The target is a WYL domain-containing protein from Chlamydiota, and the sequence used here may be a single domain of it. The binding site spans a beta sheet, its adjoining loops and part of a helix, and mixes aromatic, polar and charged side chains.

Target sequence: MLKILELFSTLRMRWYYPVSLPADISLALGIDLPQKKIAFEDLMRFLISPKIRPKRLKRFMPREKAEAVFNGAVRKDVFAYNSVYSYYFRNGWLEFILQFDNKSRLRRIYVQHKDIYQDDGVEINLNTLSA

Starting minibinder, 94 residues: GVRYLFDILEYLIRRLSAGEEFSREYLKDAIERVKRFRDANPGNLLIKNTADMLIRAIEKELAFGDGRFLNRLHIVYHINREFIEDDGLESELQ

Predicted complex (target, then binder):
Amino acid sequence: MLKILELFSTLRMRWYYPVSLPADISLALGIDLPQKKIAFEDLMRFLISPKIRPKRLKRFMPREKAEAVFNGAVRKDVFAYNSVYSYYFRNGWLEFILQFDNKSRLRRIYVQHKDIYQDDGVEINLNTLSA
Amino acid sequence: GVRYLFDILEYLIRRLSAGEEFSREYLKDAIERVKRFRDANPGNLLIKNTADMLIRAIEKELAFGDGRFLNRLHIVYHINREFIEDDGLESELQ
Repeated sequence: MLKILELFSTLRMRWYYPVSLPADISLALGIDLPQKKIAFEDLMRFLISPKIRPKRLKRFMPREKAEAVFNGAVRKDVFAYNSVYSYYFRNGWLEFILQFDNKSRLRRIYVQHKDIYQDDGVEINLNTLSA
Repeated sequence: GVRYLFDILEYLIRRLSAGEEFSREYLKDAIERVKRFRDANPGNLLIKNTADMLIRAIEKELAFGDGRFLNRLHIVYHINREFIEDDGLESELQ
């Protein structure tokens, strides 16, 4: 993609999409942040932490309930075994990729952003629903 | 089967990792080829999931151009390969 086309696409996206706040993500997932007003970089540090366990998502929860956690996303893509939920931030899209099993239960979730080093995104660890 | 889609993903990932770019015309044609393959395999949910995710990744590149095409392709590849690899284990636990 030419650099000029990327600039125009970025300007167009900022015009059409409401910019999300880090609190929108922490509230959706049920993650306690130290402050209500944190920088995006702090949110990313929490999201990629191997110790984080979102309170509102459980492994093997029903697909419909898992998807409802992301009702606030500005874009959604629903597939046979996956859903992708996108939030627009000034420094780029933050995307959550949900993976479901063949019984429509939440199996895994990944987070991806252009600033995340891992090409495959980072898996967010989940507590199991039936403890 | 679904190997066709993984071959496309591997090709795109390999070329993009080497620093190559694809024209908008090529990407639009790729979407149509993937749609035809998906439609030729009705009822195969893995083919449908992989194809639909690949199509959407290409559509996002055409619409956004935000430098994330390679990353989105990696996610599509990883997610759909990992699902195949883990599915048998979950069946055994049932």

Nothing here has been tested at the bench: all structures and effects on binding are computed predictions.

At the start, the binder's third helix runs from target Tyr81 past Phe79 and Asp77 to Trp93. Its fourth helix crosses target Glu95, Ile97 and Tyr110 and reaches Arg107 and Arg108. Each candidate carries mutations in the binder and is compared with the template, the best design so far.

What happens when the starting design receives L46F, N49M and A63E?

Prediction: Predicted affinity falls sharply. Binder Asn49, in the third helix, hydrogen-bonds to the backbone of target Ala80, Tyr81 and Asn82, and to the Asn82 side chain. Methionine merely rests against Tyr81. Binder Phe46 makes no lasting contact, while Glu63 gains hydrogen bonds and a salt bridge to target Arg75. Losing the asparagine's bonds is a plausible cause, though the mutations are not tested separately.

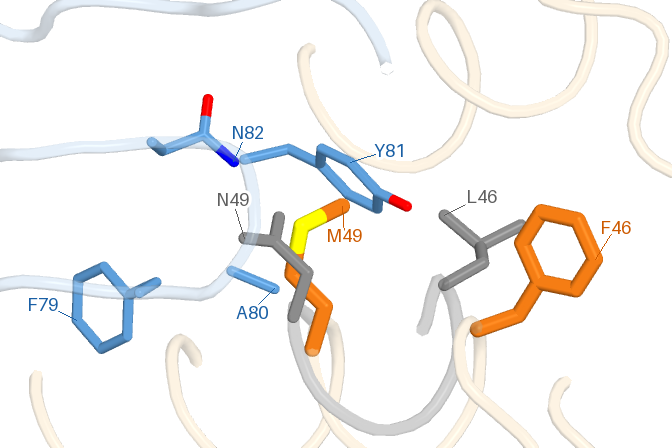
N49M and L46F beside target Phe79, Ala80, Tyr81 and Asn82, with old side chains gray, new ones orange and target residues blue. Here and below, any dashes link polar atoms that lie close in one sampled model; the description keeps to bonds found in a majority of the models.

How does a candidate with N49D, F83L and E90A compare?

Prediction: Predicted binding is essentially unchanged, and the template stays. Binder Asp49, similar in shape to asparagine, keeps the hydrogen bonds to target residues 80 to 82. In the fourth helix, Leu83 lies against target Tyr81 and Gln99 as phenylalanine does. Binder position 90 is off the interface with either side chain.

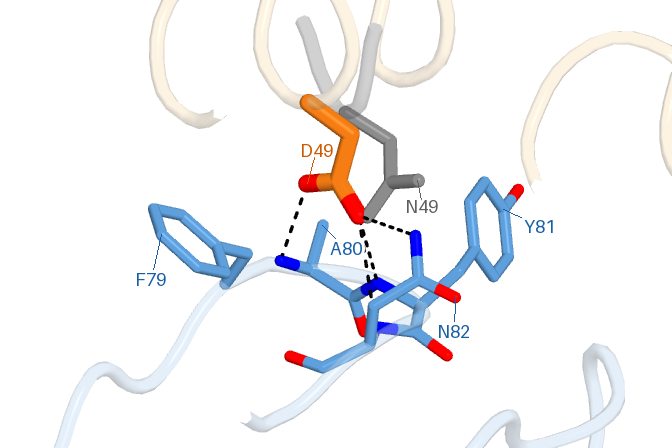
N49D with target Phe79, Ala80, Tyr81 and Asn82.

What does G67R do in the loop between the third and fourth helices?

Prediction: It is predicted to improve binding, and this candidate becomes the template. Glycine makes no stable contact, whereas arginine reaches target Glu6 to form a salt bridge. Farther away, binder Asp87 pairs with target Arg107. These added charge pairs probably account for the gain.

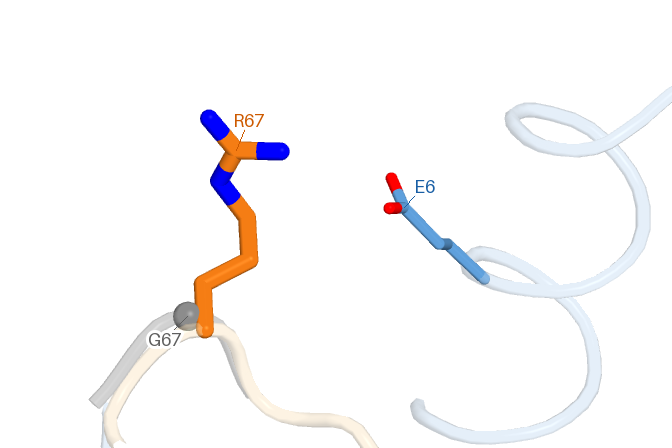
G67R with target Glu6.

How does this template respond to N49D alone?

Prediction: The candidate is a far poorer predicted binder. It cannot be placed reliably on the target, so its contacts are unknown. Aspartate adds a charge and lacks asparagine's hydrogen-bond donor, which could matter against the backbone of target residues 80 to 82. Yet it is tolerated alongside F83L and E90A in the starting design, so its cost appears to depend on the surrounding sequence.

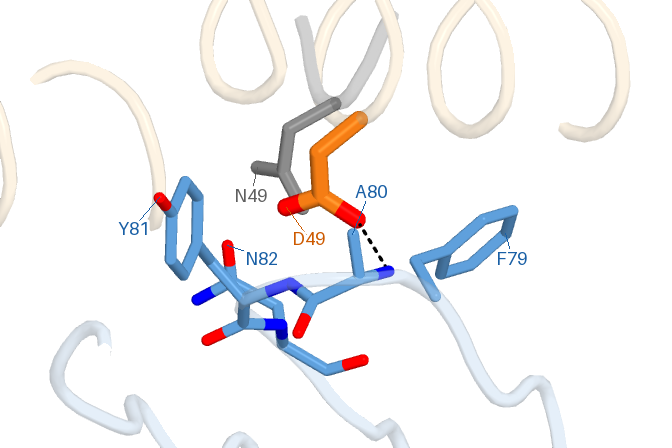
N49D near target Phe79, Ala80, Tyr81 and Asn82.

What follows from combining N49V, M53Y and F83Y?

Prediction: Predicted binding is greatly reduced, again with no dependable bound arrangement. Valine cannot supply the side-chain hydrogen bonds of binder Asn49. In the template, binder Met53 fits against target Phe79 and Asn82, and binder Phe83 against target Tyr81. Tyrosines might crowd those places, but no single mutation can be blamed.

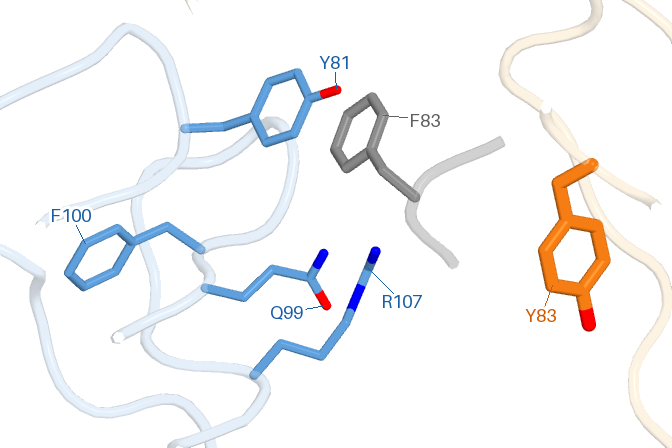
F83Y, laid onto the template's pose, with target Tyr81, Gln99, Phe100 and Arg107.

What is the effect of A30L, in the second helix?

Prediction: It is predicted to destabilize the complex severely. Neither side chain has a lasting contact with the target, although salt bridges from binder Asp86 to target Arg108 and binder Asp87 to target Arg107 disappear. Direct contacts do not explain the result; the larger leucine may disturb how the binder's helices fit together.

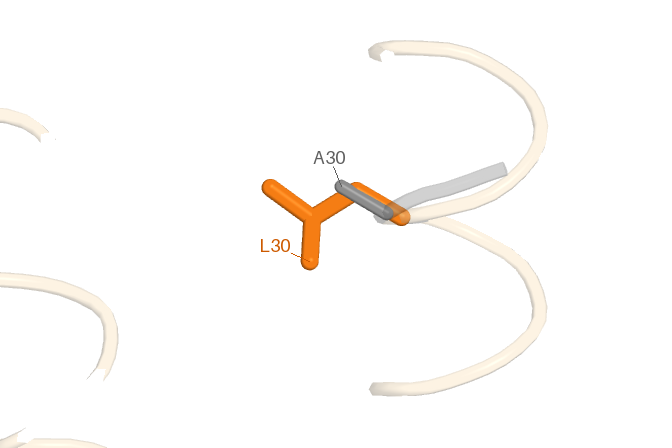
A30L, with no target residue close enough to be drawn.

How does the loop mutation D66E fare?

Prediction: Predicted affinity falls. Binder Asp66 only grazes target Trp93, while the longer glutamate lies against it and hydrogen-bonds to it. However, the same distant salt bridges are lost as with A30L, and a new one from binder Glu82 to target Arg107 apparently does not compensate. A local gain has to be weighed against the whole interface.

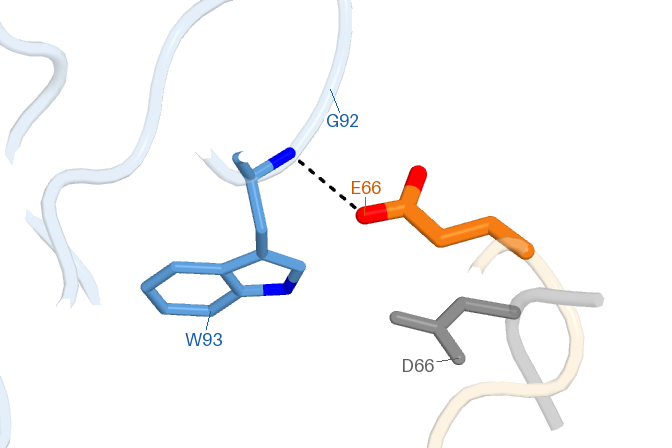
D66E with target Gly92 and Trp93.

What do K60Q, F64W and F83V do together?

Prediction: Predicted binding stays about level, and none is carried forward. Gln60 gives up the binder lysine's salt bridges to target Asp77 and Glu95. Binder Trp64 just brushes target Tyr17, where phenylalanine sits against target Met13 and Arg75, and binder Val83 still meets target Tyr81. Binder Arg56 picks up target Val84 and a salt bridge to Glu95, which may offset the losses.

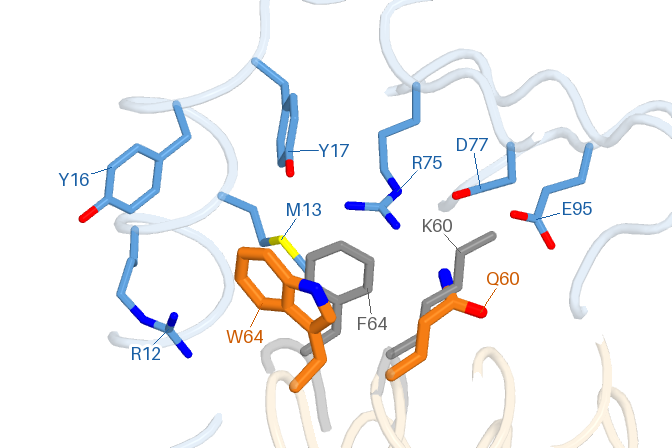
F64W and K60Q with target Met13, Tyr17, Arg75, Asp77 and Glu95.

What does R56Q do in the third helix?

Prediction: It is predicted to impair binding badly. Glutamine still lies against target Asp77 and Phe79, but a hydrogen bond replaces the salt bridge to Asp77. The binder shifts, separating its Lys60 from target Glu95 and its Ile79 from target Ile97. Arginine's charge and reach seem to help hold both helices in register.

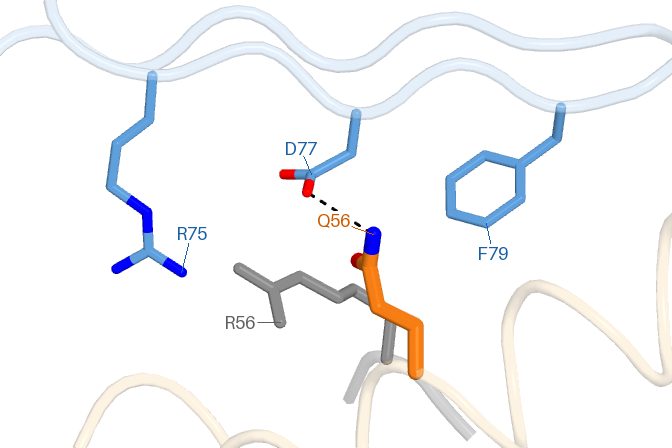
R56Q with target Arg75, Asp77 and Phe79.

How does I79L, in the fourth helix, compare with the template?

Prediction: Predicted affinity holds roughly steady, so the template is retained. Both isomers nestle against target Ile97 and Tyr110, and the backbone hydrogen bond to target Gln99 persists. This spot seems indifferent to where the side chain branches.

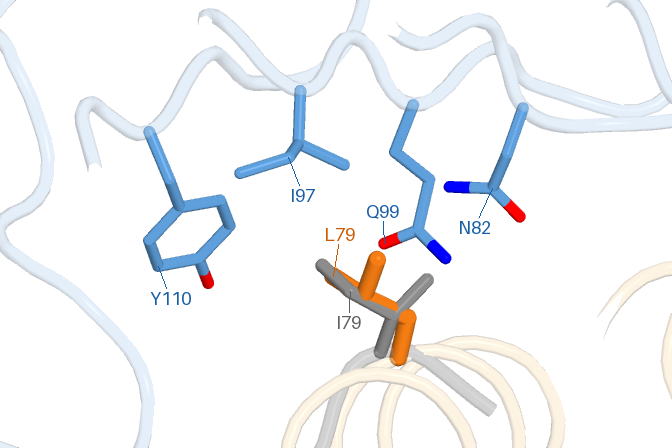
I79L with target Asn82, Ile97, Gln99 and Tyr110.

What comes of L45M, in the third helix?

Prediction: The candidate is about as good a predicted binder as the template and is not adopted. Leucine skims target Ala80 and Tyr81, and methionine settles more fully against Tyr81. Closer packing at this edge of the site appears to add little.

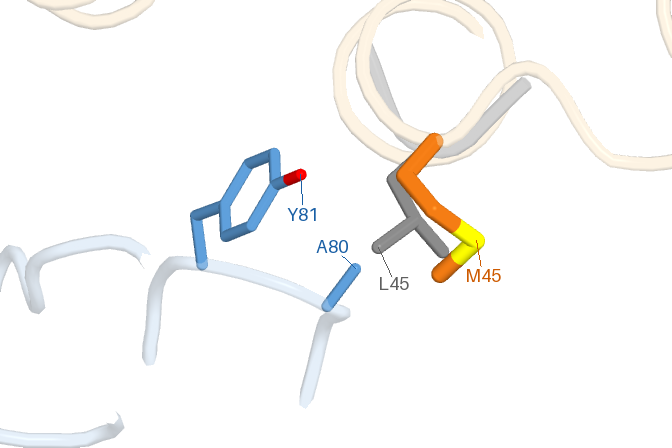
L45M with target Ala80 and Tyr81.

What happens with R68M, at the start of the fourth helix?

Prediction: Predicted affinity rises, and R68M joins G67R in the template. Arginine forms a salt bridge with target Glu95 and touches target Lys114. Methionine forgoes the bridge but fits against target Trp93, Glu95, Gln112, His113 and Lys114. A flexible, uncharged chain probably suits the ring and the nonpolar stretches of these residues, and it avoids placing a positive charge near Lys114. Binder Arg72 still pairs with target Glu95.

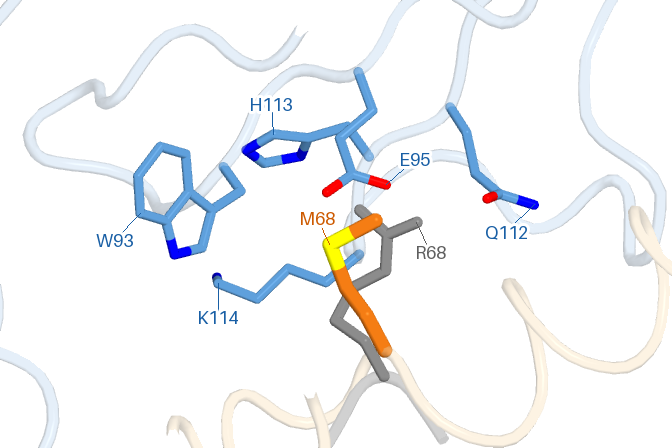
R68M with target Trp93, Glu95, Gln112, His113 and Lys114.

How does a candidate carrying D66S, N71S and I75R fare?

Prediction: Predicted binding is reduced. The binder's small serines loosen the packing of position 66 against target Trp93 and of position 71 against target Gln112, though a backbone hydrogen bond to Gln112 survives. Arginine at binder position 75 keeps target Ile97 and hydrogen-bonds to Gln112, but loses isoleucine's contacts with target Tyr110 and Asp120. Thinner packing overall is a reasonable explanation.

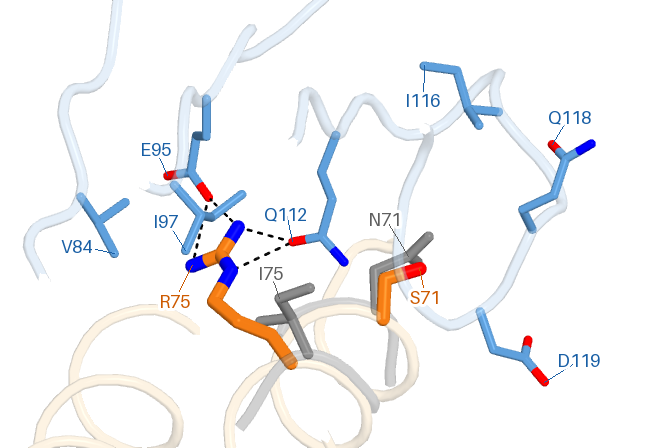
I75R and N71S with target Glu95, Ile97, Gln112 and Asp119.

What is the combined effect of R56K, R67P and M68L?

Prediction: The set is predicted to destabilize the complex. Binder Lys56 stays against target Asp77 and Phe79 but, despite its charge, forms no salt bridge. Binder Pro67 cannot pair with target Glu6, and binder Leu68 retains only target Glu95 and Lys114 from the patch that methionine covers. Binder Phe64 also parts from target Arg75 and Trp93. Any of these losses could contribute.

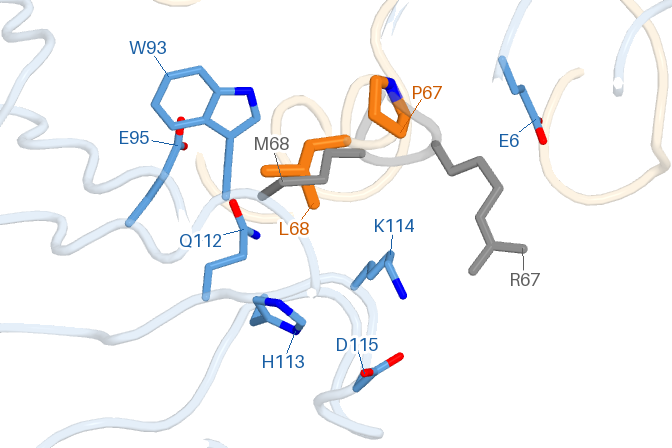
M68L and R67P with target Glu6, Trp93, Glu95, Gln112 and Lys114.

Where do D66L, R72K and I75H leave the design?

Prediction: It becomes a much poorer predicted binder. Binder Lys72 preserves the salt bridge to target Glu95, but Leu66 has only glancing contact with target Trp93, against which aspartate rests. Binder His75 keeps target Ile97 and Tyr110 and hydrogen-bonds to the Asp120 backbone, while losing Gln112. Binder Phe64 and Met68 lose contacts too, suggesting a disturbance around the loop that cannot be assigned to one mutation.

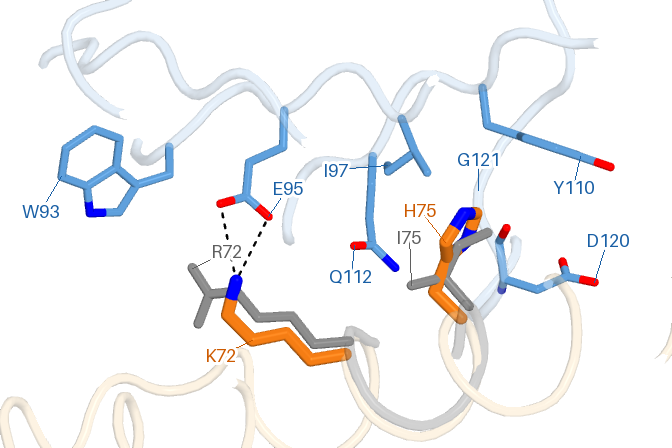
I75H and R72K with target Glu95, Ile97, Tyr110, Gln112 and Asp120.

What results from L70P, N71K and I79V, all in the fourth helix?

Prediction: Together they are predicted to stabilize the complex, and all are kept. Binder Asn71 contacts only target Gln112, whereas lysine lies along target Gln112 and Lys114, hydrogen-bonds to the Ile116 backbone and forms a salt bridge with Asp119. Binder Val79 keeps target Tyr110 and the backbone bond to Gln99, trading Ile97 for Asn82. Binder position 70 stays off the interface. The lysine's reach is an attractive explanation, but no candidate isolates it.

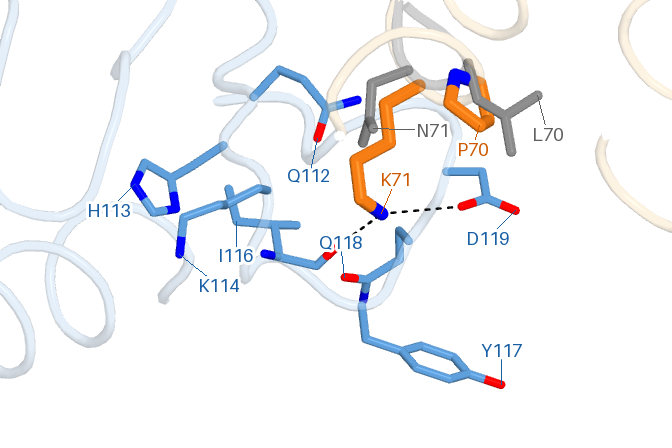
N71K and L70P with target Gln112, Lys114, Ile116 and Asp119.

This candidate is the best overall. With G67R, R68M, L70P, N71K and I79V, it is a far better predicted binder than the starting design, and its interface is modelled with confidence.

Final sequence: GVRYLFDILEYLIRRLSAGEEFSREYLKDAIERVKRFRDANPGNLLIKNTADMLIRAIEKELAFGDRMFPKRLHIVYHVNREFIEDDGLESELQ

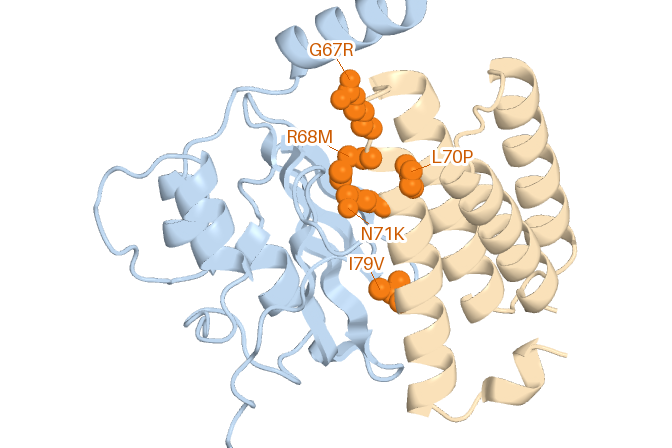
The whole final complex, with the target pale blue, the binder pale orange and side chains that differ from the start as orange spheres.

On the binder's third helix, the predictions favor asparagine at 49 to hydrogen-bond with the backbone of target residues 80 to 82, and arginine at 56 to pair with target Asp77. Binder Met53 and Phe64 supply nonpolar packing against target Phe79 and Trp93, respectively. Arginine is favored over glycine at loop position 67, although its bridge to target Glu6 is not among the final design's firm contacts.

On the fourth helix, they favor methionine at 68 and, within the combination tried, lysine at 71 reaching target Asp119. Aliphatic side chains suit the strip around target Ile97 and Tyr110: isoleucine at binder position 75, and isoleucine, leucine or valine at 79. Complementary charges complete the face, with binder Arg72 opposite target Glu95, and binder Glu82, Asp86 and Asp87 opposite target Arg107 and Arg108.

Binder positions 45, 60, 64 and 83 appear to allow some variation. The predictions argue against replacing binder Asn49 or Arg56, enlarging Ala30 to leucine or lengthening Asp66 to glutamate, and, less directly, against polar or charged side chains at binder position 75.